Shaping a nanobody against an actinomycete acyl-CoA synthetase

A proline, flanked by phenylalanine and glycine, sits in a loop just past the end of a helix. It marks the site addressed here on an acyl-CoA synthetase (AMP-forming)/AMP-acid ligase II from Actinomycetes, possibly a single domain of the enzyme. The binder is a 119-residue nanobody.

Target sequence: MLEQGRLRLTTRRSDLILRGGENVYPAEVEGVLAEFPGVRECAVLGVPHPDLGQEVMAVVVASEPISAEAIEAFARERLAYFKVPSRWRITTEPLPRNATDKVVRREVEAMVDRPAGSP

Starting nanobody: QVQLVESGGGLVQAGGSLRLSCAASGITLSTIPNGWYRQAPGKERELVAGIGRSKRGTYYADSVKGRFTISRDNAKNTVYLQMNSLKPEDTAVYYCAAFERGPSGQSYWGQGTQVTVSS

Structure prediction before any mutation:
């Protein structure tokens, strides 16, 4: 990318998770989680962490109840340890999408900023 | 029309083995996550073993690890559960299930096969 390609770098930064200096790409993690039974869709994002800078969080939309421990164990067998989500939101609510049927990352971030159990 | 048909259940003594089969029609099991659930009387249905679109994407509940093996024959469009070292606690109705991804994805379930393990 060009030196003037701050847009490309910004796009990479908005997609890229930096966990304790390690690069974690949401699409790689999402591809693994999508293989778990009952996952209808998922989104992986970085959330602030006091020691690591970011930690990896997964929002999983489930068609059947999914234990976070079960899907985490599944991911642990397939991903390097630092790519495995340490934070989980298991929900039946669809991921927020725009009029062109694309997931709106900012609104997913808003979902995970709410305390668990808040309407 | 989608059908999942389980077979191979029955009565077996503790320490014995059974092999469950789930033949699918109307869907291709290599294209969606699928697996085995079980429900004992008075208990909630639980995921026992799962297999993703890739045969490498397997999951086992802690209670069955090392004793049960899930596998899929893509040519026969059939998923199997090999159950070894059976215990009375494994007594349940076993269900085959498959889960379409995406916001409009459907879940498909078989009618179940009874496994009874006597002491």
């Amino acid at each position: 990318m060009l030196e003037q390609g701050r847009l490309r770098l910004t796009t990479r930064r908005s997609d890229l998770i930096l966990r304790g200096g390690e690069n974690v790409y949401p699409a790689e993690v999402e591809g693994v989680l999508a293989e778990f039974p009952g996952v209808r869709e998922c989104a992986v994002l970085g959330v602030p962490h006091p020691d690591l800078g970011q930690e990896v969080m997964a929002v999983v939309v489930a068609s059947e109840p999914i234990s976070a421990e079960a899907i985490e164990a599944f991911a642990r067998e397939r991903l390097a340890y630092f790519k495995v989500p340490s934070r989980w939101r298991i929900t039946t609510e669809p991921l927020p999408r725009n009029a062109t049927d694309k997931v709106v990352r900012r609104e997913v971030e808003a979902m995970v900023d709410r305390p668990a159990g808040s309407p | 029309q989608v059908q999942l048909v389980e077979s191979g259940g029955g009565l077996v003594q503790a320490g014995g083995s059974l092999r469950l089969s789930c033949a699918a029609s109307g869907i291709t099991l290599s294209t969606i996550p699928n697996g085995w659930y079980r429900q004992a009387p008075g208990k909630e249905r639980e995921l026992v073993a799962g297999i993703g679109r890739s045969k490498r994407g397997t999951y086992y509940a802690d209670s069955v690890k090392g004793r049960f093996t899930i596998s899929r024959d893509n040519a026969k469009n059939t998923v199997y559960l090999q159950m070894n070292s059976l215990k009375p606690e494994d007594t349940a109705v076993y269900y085959c299930a498959a889960f379409e991804r995406g916001p409009s994805g459907q879940s498909y379930w078989g009618q179940g096969t009874q496994v009874t393990v006597s002491s």

Numbering is sequential along each chain, with no antibody scheme. Every structure, gain, loss and tie described here is computed rather than measured. Each step makes swaps in the working design, the best nanobody so far, and is compared with it.

Problem 1. What follows from P33→G + I51→V, in CDR1 and CDR2?

Solution. The variant ranks lower and is dropped. Binder P33 rests against target E35, whereas glycine makes no lasting contact, and position 51 only grazes target P37 either way. Binder P103 gains a backbone hydrogen bond to target R40, but binder R53 loses its salt bridge to target E35 and binder R101 leaves target A34. Losing the rigid proline may loosen this region, though neither swap is tested alone.

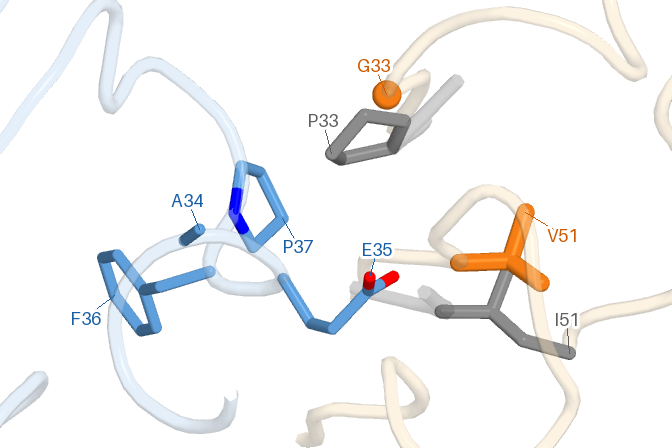
P33→G + I51→V near target E35 and P37, with old side chains gray, new ones orange and target residues blue. Each close-up shows one of several predicted models, with close polar atoms joined by dashes; the discussion ignores those that don't recur across predictions.

Problem 2. How does G50→M in CDR2 fare?

Solution. It comes out far behind in the prediction, so glycine stays. Binder G50 lightly touches target P37, and with methionine no reliable binding arrangement emerges. There is probably too little room beside the proline ring for a long side chain.

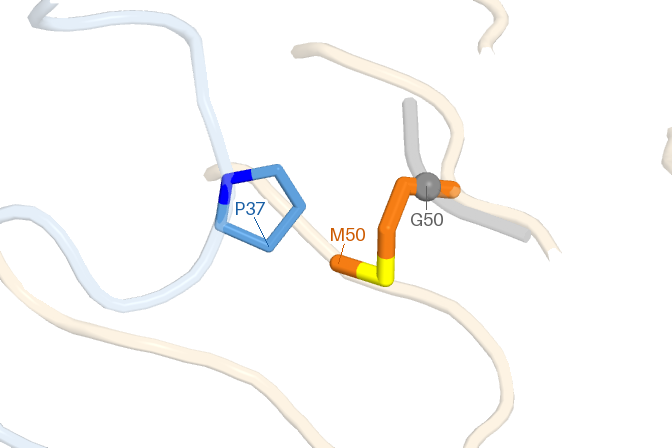
G50→M beside target P37.

Problem 3. What does R53→Y in CDR2 do?

Solution. The ranking is essentially unchanged, and arginine stays. Binder R53 lies against target E35, forming a salt bridge and a backbone hydrogen bond. Tyrosine keeps only the packing, while binder S54 picks up a hydrogen bond to that glutamate. The charge pair seems replaceable, perhaps because a neighbor supplies polar contact.

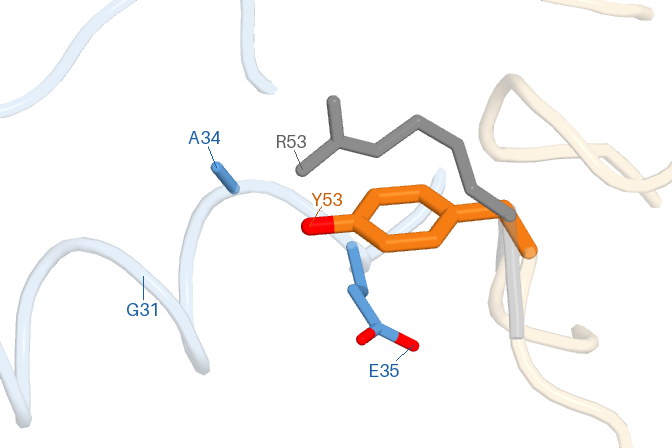
R53→Y near target A34 and E35.

Problem 4. How does S54→D + G57→R + F99→L, across CDR2 and CDR3, compare?

Solution. It is a much poorer predicted binder and is discarded. Binder F99 covers target P37, G38 and E64, but leucine reaches only G38. Binder D54 loses serine's faint touch on target E35, and binder R57 merely brushes target E35 and R78. Binder R101 gains a salt bridge to target E35 and a hydrogen bond to the target A34 backbone, without rescuing the variant. Losing the broad aromatic ring is one plausible cause.

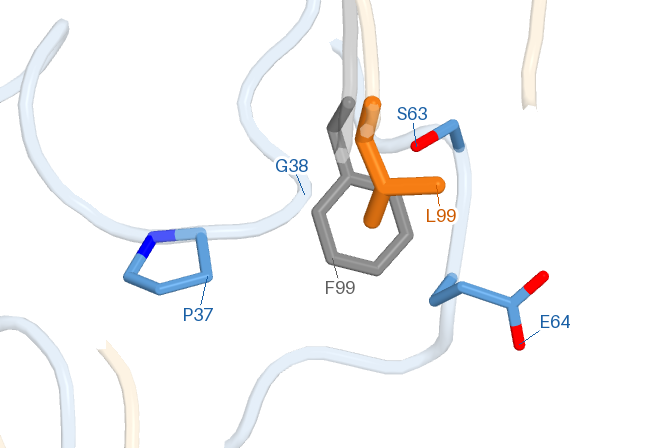
F99→L near target P37, G38 and E64.

Problem 5. What happens with P33→S + P103→L + G105→D, in CDR1 and CDR3?

Solution. The calculation strongly disfavors the set, and none of it is kept. In the working design, binder P33 meets target E35, binder P103 meets target R97, and binder G105 skims target R40. The variant has no dependable placement. Replacing two prolines and a glycine could reshape both loops.

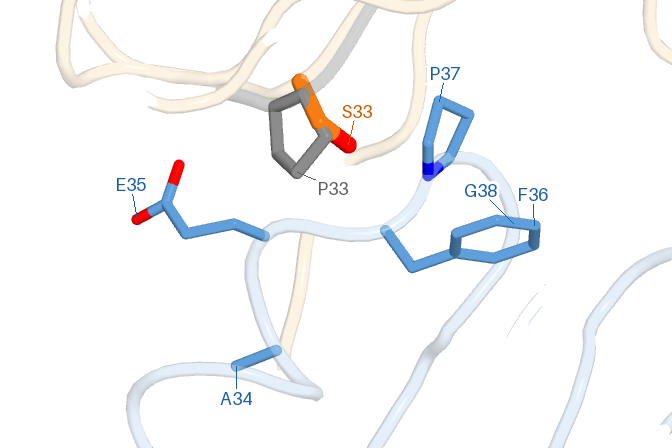
P33→S near target E35, F36 and P37.

Problem 6. Where does N34→T + S54→N + S104→T, one swap per CDR, rank?

Solution. It ranks higher and becomes the working design. Binder position 34 still just grazes target P37, position 54 gives up its faint touch on target E35, and position 104 has no steady partner before or after. These contacts do not explain the gain.

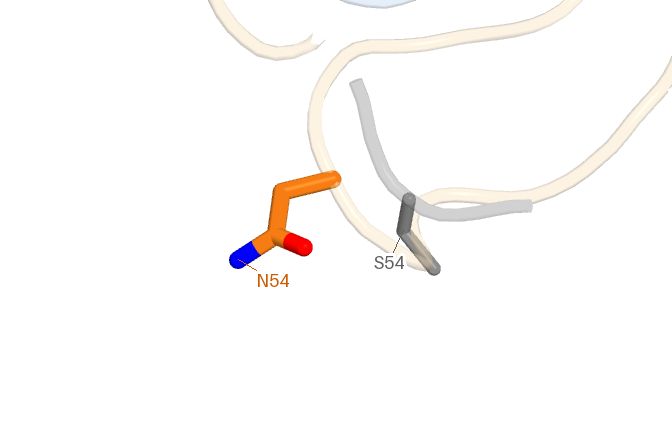
S54→N, with no target residue near enough to draw.

Problem 7. What comes of T34→N + N54→S + K55→R, in CDR1 and CDR2?

Solution. The swaps are predicted to diminish binding and are set aside. Binder N34 grazes target P37 as threonine does, binder S54 regains its light touch on target E35, and position 55 stays out of steady contact. Two swaps are reversals, hinting that binder T34 or N54 is useful, but the new arginine could also be responsible.

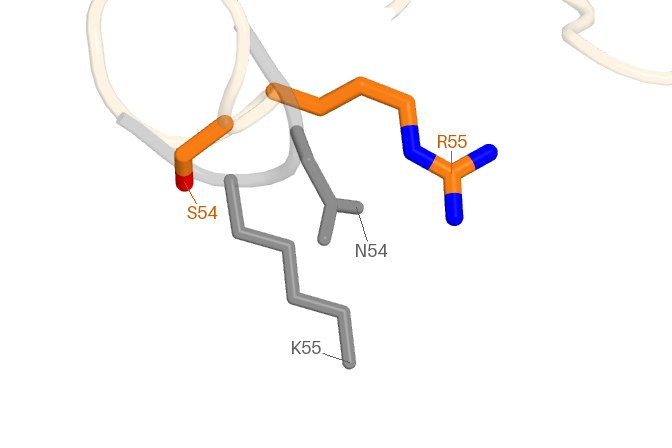
N54→S + K55→R, with no target residue close enough to show.

Problem 8. What is the effect of G57→A in CDR2?

Solution. Alanine comes out ahead in the prediction and is carried forward. Binder G57 only skims target R78, while alanine nestles against target E35 and F74. As the sole swap, it earns the credit. Its methyl group probably fills a small gap between two target helices, and it may also steady the loop.

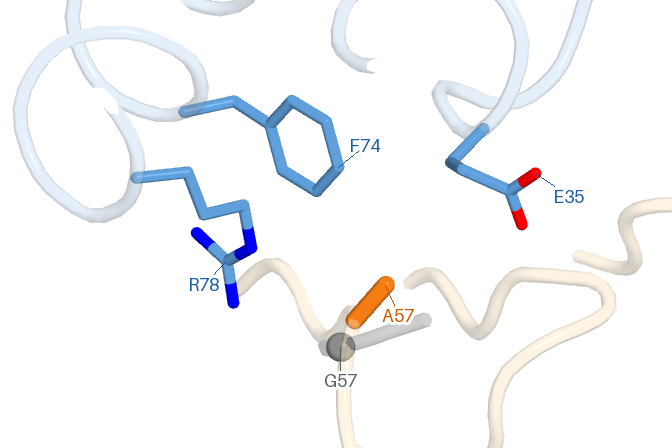
G57→A among target E35, F74 and R78.

Problem 9. How does R56→D + G102→R, in CDR2 and CDR3, perform?

Solution. The pair is predicted to boost binding, and both swaps join the working design. Binder position 56 keeps its backbone hydrogen bond to target R78, and aspartate should suit that positive neighbor better than arginine. Binder R102 retains glycine's backbone-to-backbone hydrogen bond with target R40, adds packing on target R40, E41 and R97, and forms a salt bridge with target D101.

The gain comes despite the like charge of target R97 nearby. Binder P103 also leaves that residue, and binder N54 loses a backbone hydrogen bond to target E35. The added reach of R102 is an appealing explanation, but the swaps are not separated.

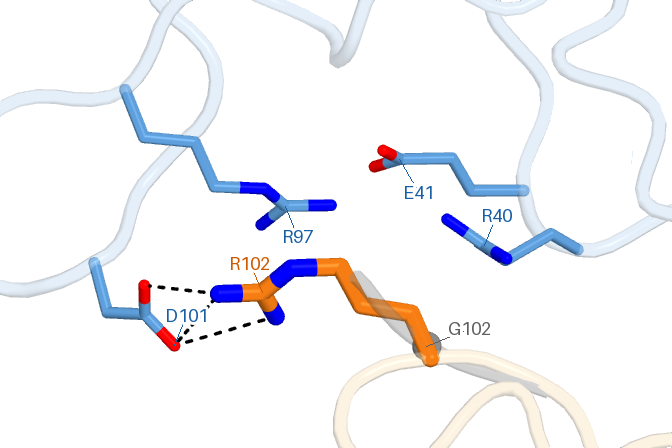
G102→R among target R40, E41, R97 and D101.

Problem 10. What results from P33→L + I51→P + G105→H, spanning all three CDRs?

Solution. This variant ranks far lower and is dropped. It has no trustworthy docked position, so what becomes of binder P33's packing on target E35, and of the glancing contacts of binder I51 and G105, is unknown. Proline at 51 could distort the backbone, though this is also another setback that involves replacing binder P33.

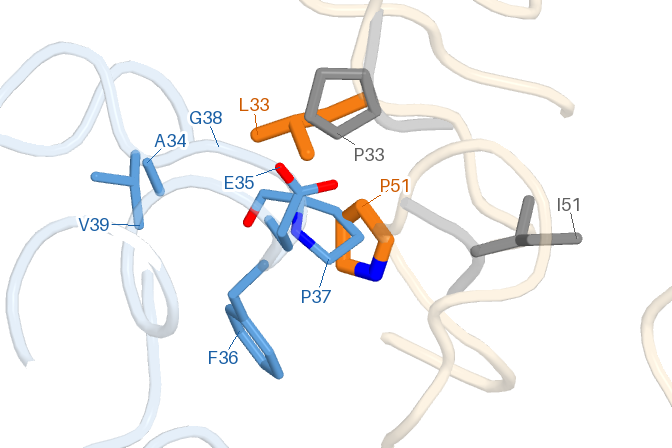
P33→L + I51→P near target E35, F36 and P37, with the variant laid onto the earlier design's pose.

Problem 11. How does the calculation treat Y59→R + F99→Y, in CDR2 and CDR3?

Solution. It disfavors them heavily, so both original residues stay. Binder Y59 lies on target F36, A70 and F74, and binder F99 on target P37, G38 and E64, but the variant finds no convincing fit. Arginine puts charge on a nonpolar patch, while tyrosine adds a hydroxyl that may lack room. Either could be costly.

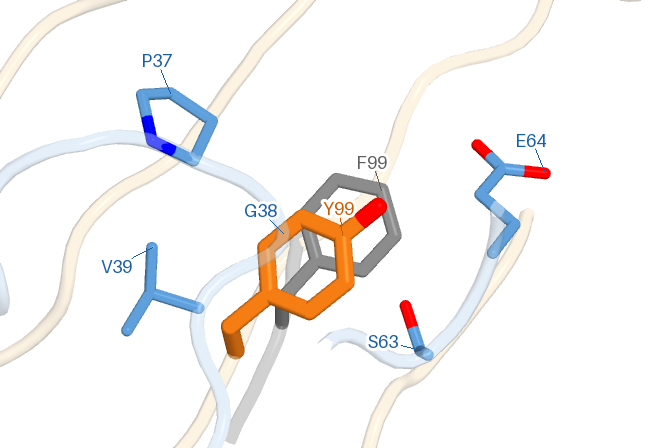
F99→Y near target P37, G38 and E64.

Problem 12. What about I51→H + F99→R, in CDR2 and CDR3?

Solution. The prediction puts this pair far behind, and it is discarded. No reliable complex emerges. Binder I51 has only slight contact with target E35 and P37, so it may mainly support the nanobody's fold. At 99, arginine might seem to suit target E64, but it probably covers target P37 and G38 less well than a phenyl ring.

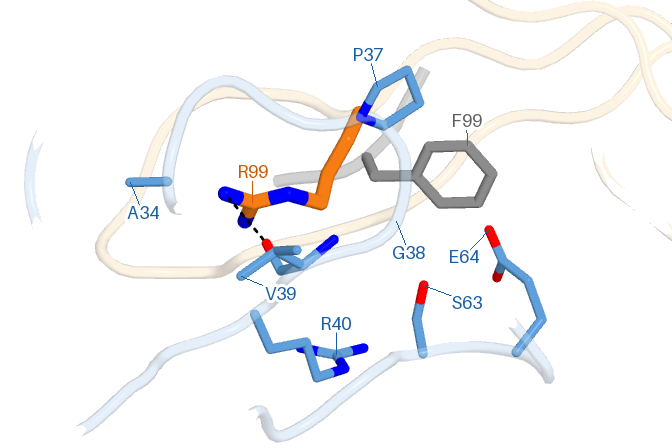
F99→R near target P37, G38 and E64.

Problem 13. What does Y59→W in CDR2 change?

Solution. The two rank about level, and tyrosine stays. Tryptophan covers the same target F36, A70 and F74 and adds a hydrogen bond to the target A70 backbone. The patch apparently accepts either aromatic, and the extra bond brings no clear advantage.

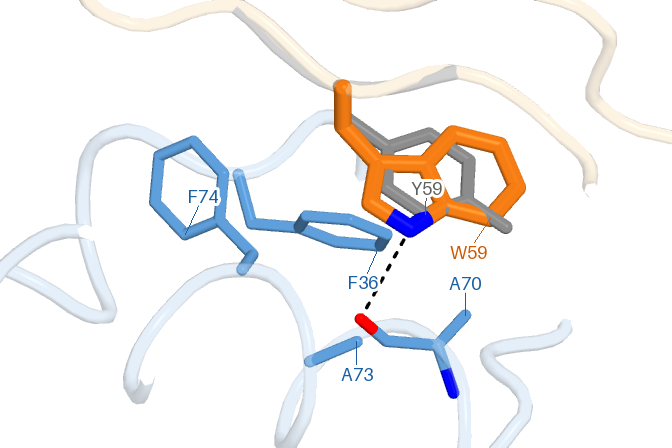
Y59→W against target F36, A70 and F74.

Problem 14. How does G52→R + R53→Y in CDR2 turn out?

Solution. It is a far poorer predicted binder and is not kept. Both binder positions border target E35 in the working design, and the variant cannot be placed with confidence. Since R53→Y alone is neutral in step 3, suspicion falls on crowding at 52, although that comparison uses an earlier design.

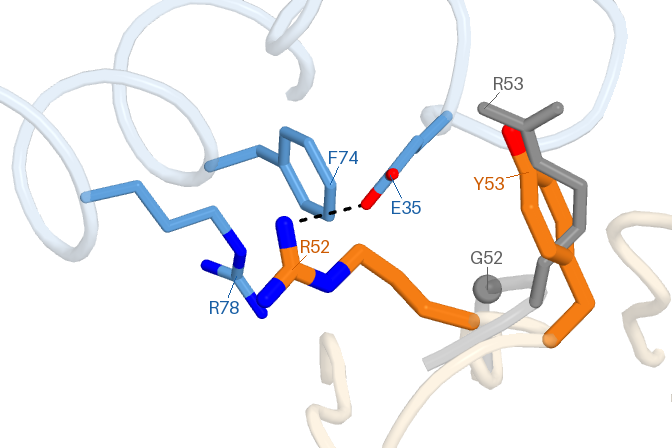
G52→R + R53→Y near target E35, F74 and R78.

Problem 15. What does A57→S in CDR2 bring?

Solution. The calculation sees little difference, so alanine remains. Serine likewise sits against target E35 and F74, and binder N54 regains its backbone hydrogen bond to target E35. Small size seems to matter more here than polarity.

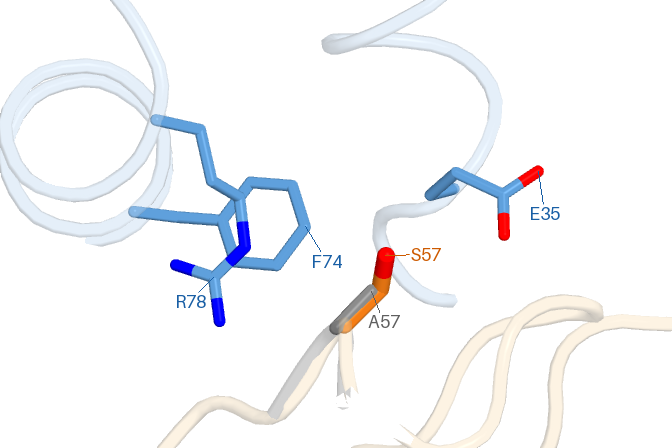
A57→S beside target E35 and F74.

Problem 16. Where does A57→G + R102→G, in CDR2 and CDR3, land?

Solution. It ranks lower, leaving the working design as it is. Binder G57 only brushes target F74 and R78. Binder G102 keeps the backbone bond to target R40 but loses arginine's packing and its salt bridge to target D101. Binder P103 returns to target R97 and binder G105 gains a backbone hydrogen bond to target R40, without making up the difference. The result agrees with step 8 but does not isolate R102.

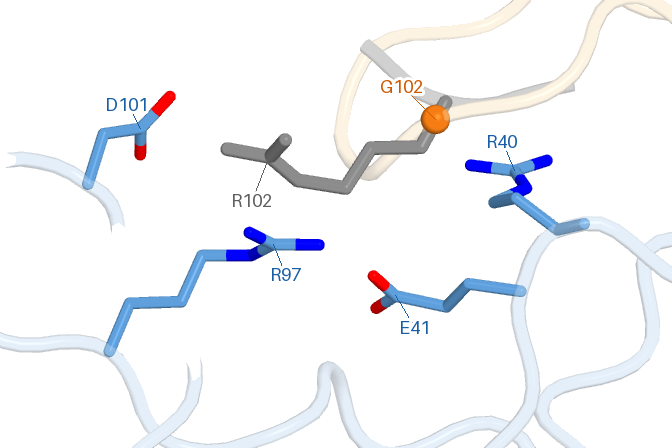
R102→G near target R40, E41, R97 and D101.

Problem 17. What is the outcome of G35→V + I51→E, in CDR1 and CDR2?

Solution. The pair is strongly disfavored by the calculation and is dropped. Binder G35 and I51 both graze target P37, and the variant yields no credible arrangement. Valine may crowd the proline, while glutamate may be partly buried or repelled by target E35.

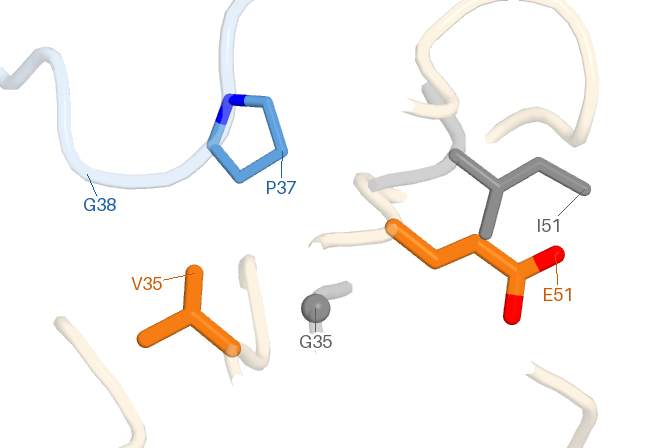
G35→V + I51→E near target P37 and G38.

The best design overall comes from step 9 and carries N34→T + S54→N + R56→D + G57→A + G102→R + S104→T. It ranks far above the start, with a confidently predicted interface.

Final nanobody: QVQLVESGGGLVQAGGSLRLSCAASGITLSTIPTGWYRQAPGKERELVAGIGRNKDATYYADSVKGRFTISRDNAKNTVYLQMNSLKPEDTAVYYCAAFERRPTGQSYWGQGTQVTVSS

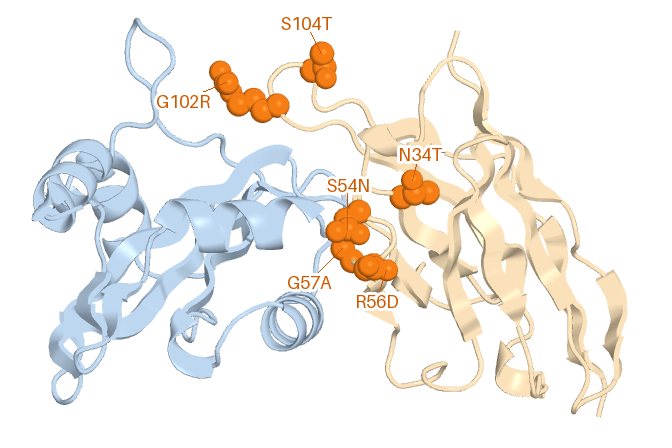
The whole final complex, with the target pale blue, the binder pale orange and side chains that differ from the start as orange spheres.

For this target, the predictions favor nonpolar cover over the loop around target P37, supplied by binder L47 and F99, and an aromatic at binder 59 on target F36, A70 and F74. Tyrosine and tryptophan both serve there. Against target E35 and F74, they favor a small side chain at binder 57, alanine or serine. Binder P33 and R53 also meet target E35, with tyrosine tolerated at 53.

Charged contacts complete the modelled interface. Binder R102 bonds to the target R40 backbone and pairs with target D101, and binder D56 sits by target R78, though these two are favored only as a pair. Framework residues Y37, R45 and W109 meet target E64, with R45 forming a salt bridge, and none of them is varied.

The predictions argue most directly against bulk at binder 50, and probably at 35 and 52. Every variant replacing binder P33, I51 or F99 also falls behind, always alongside other swaps, so leaving them in place is the cautious choice.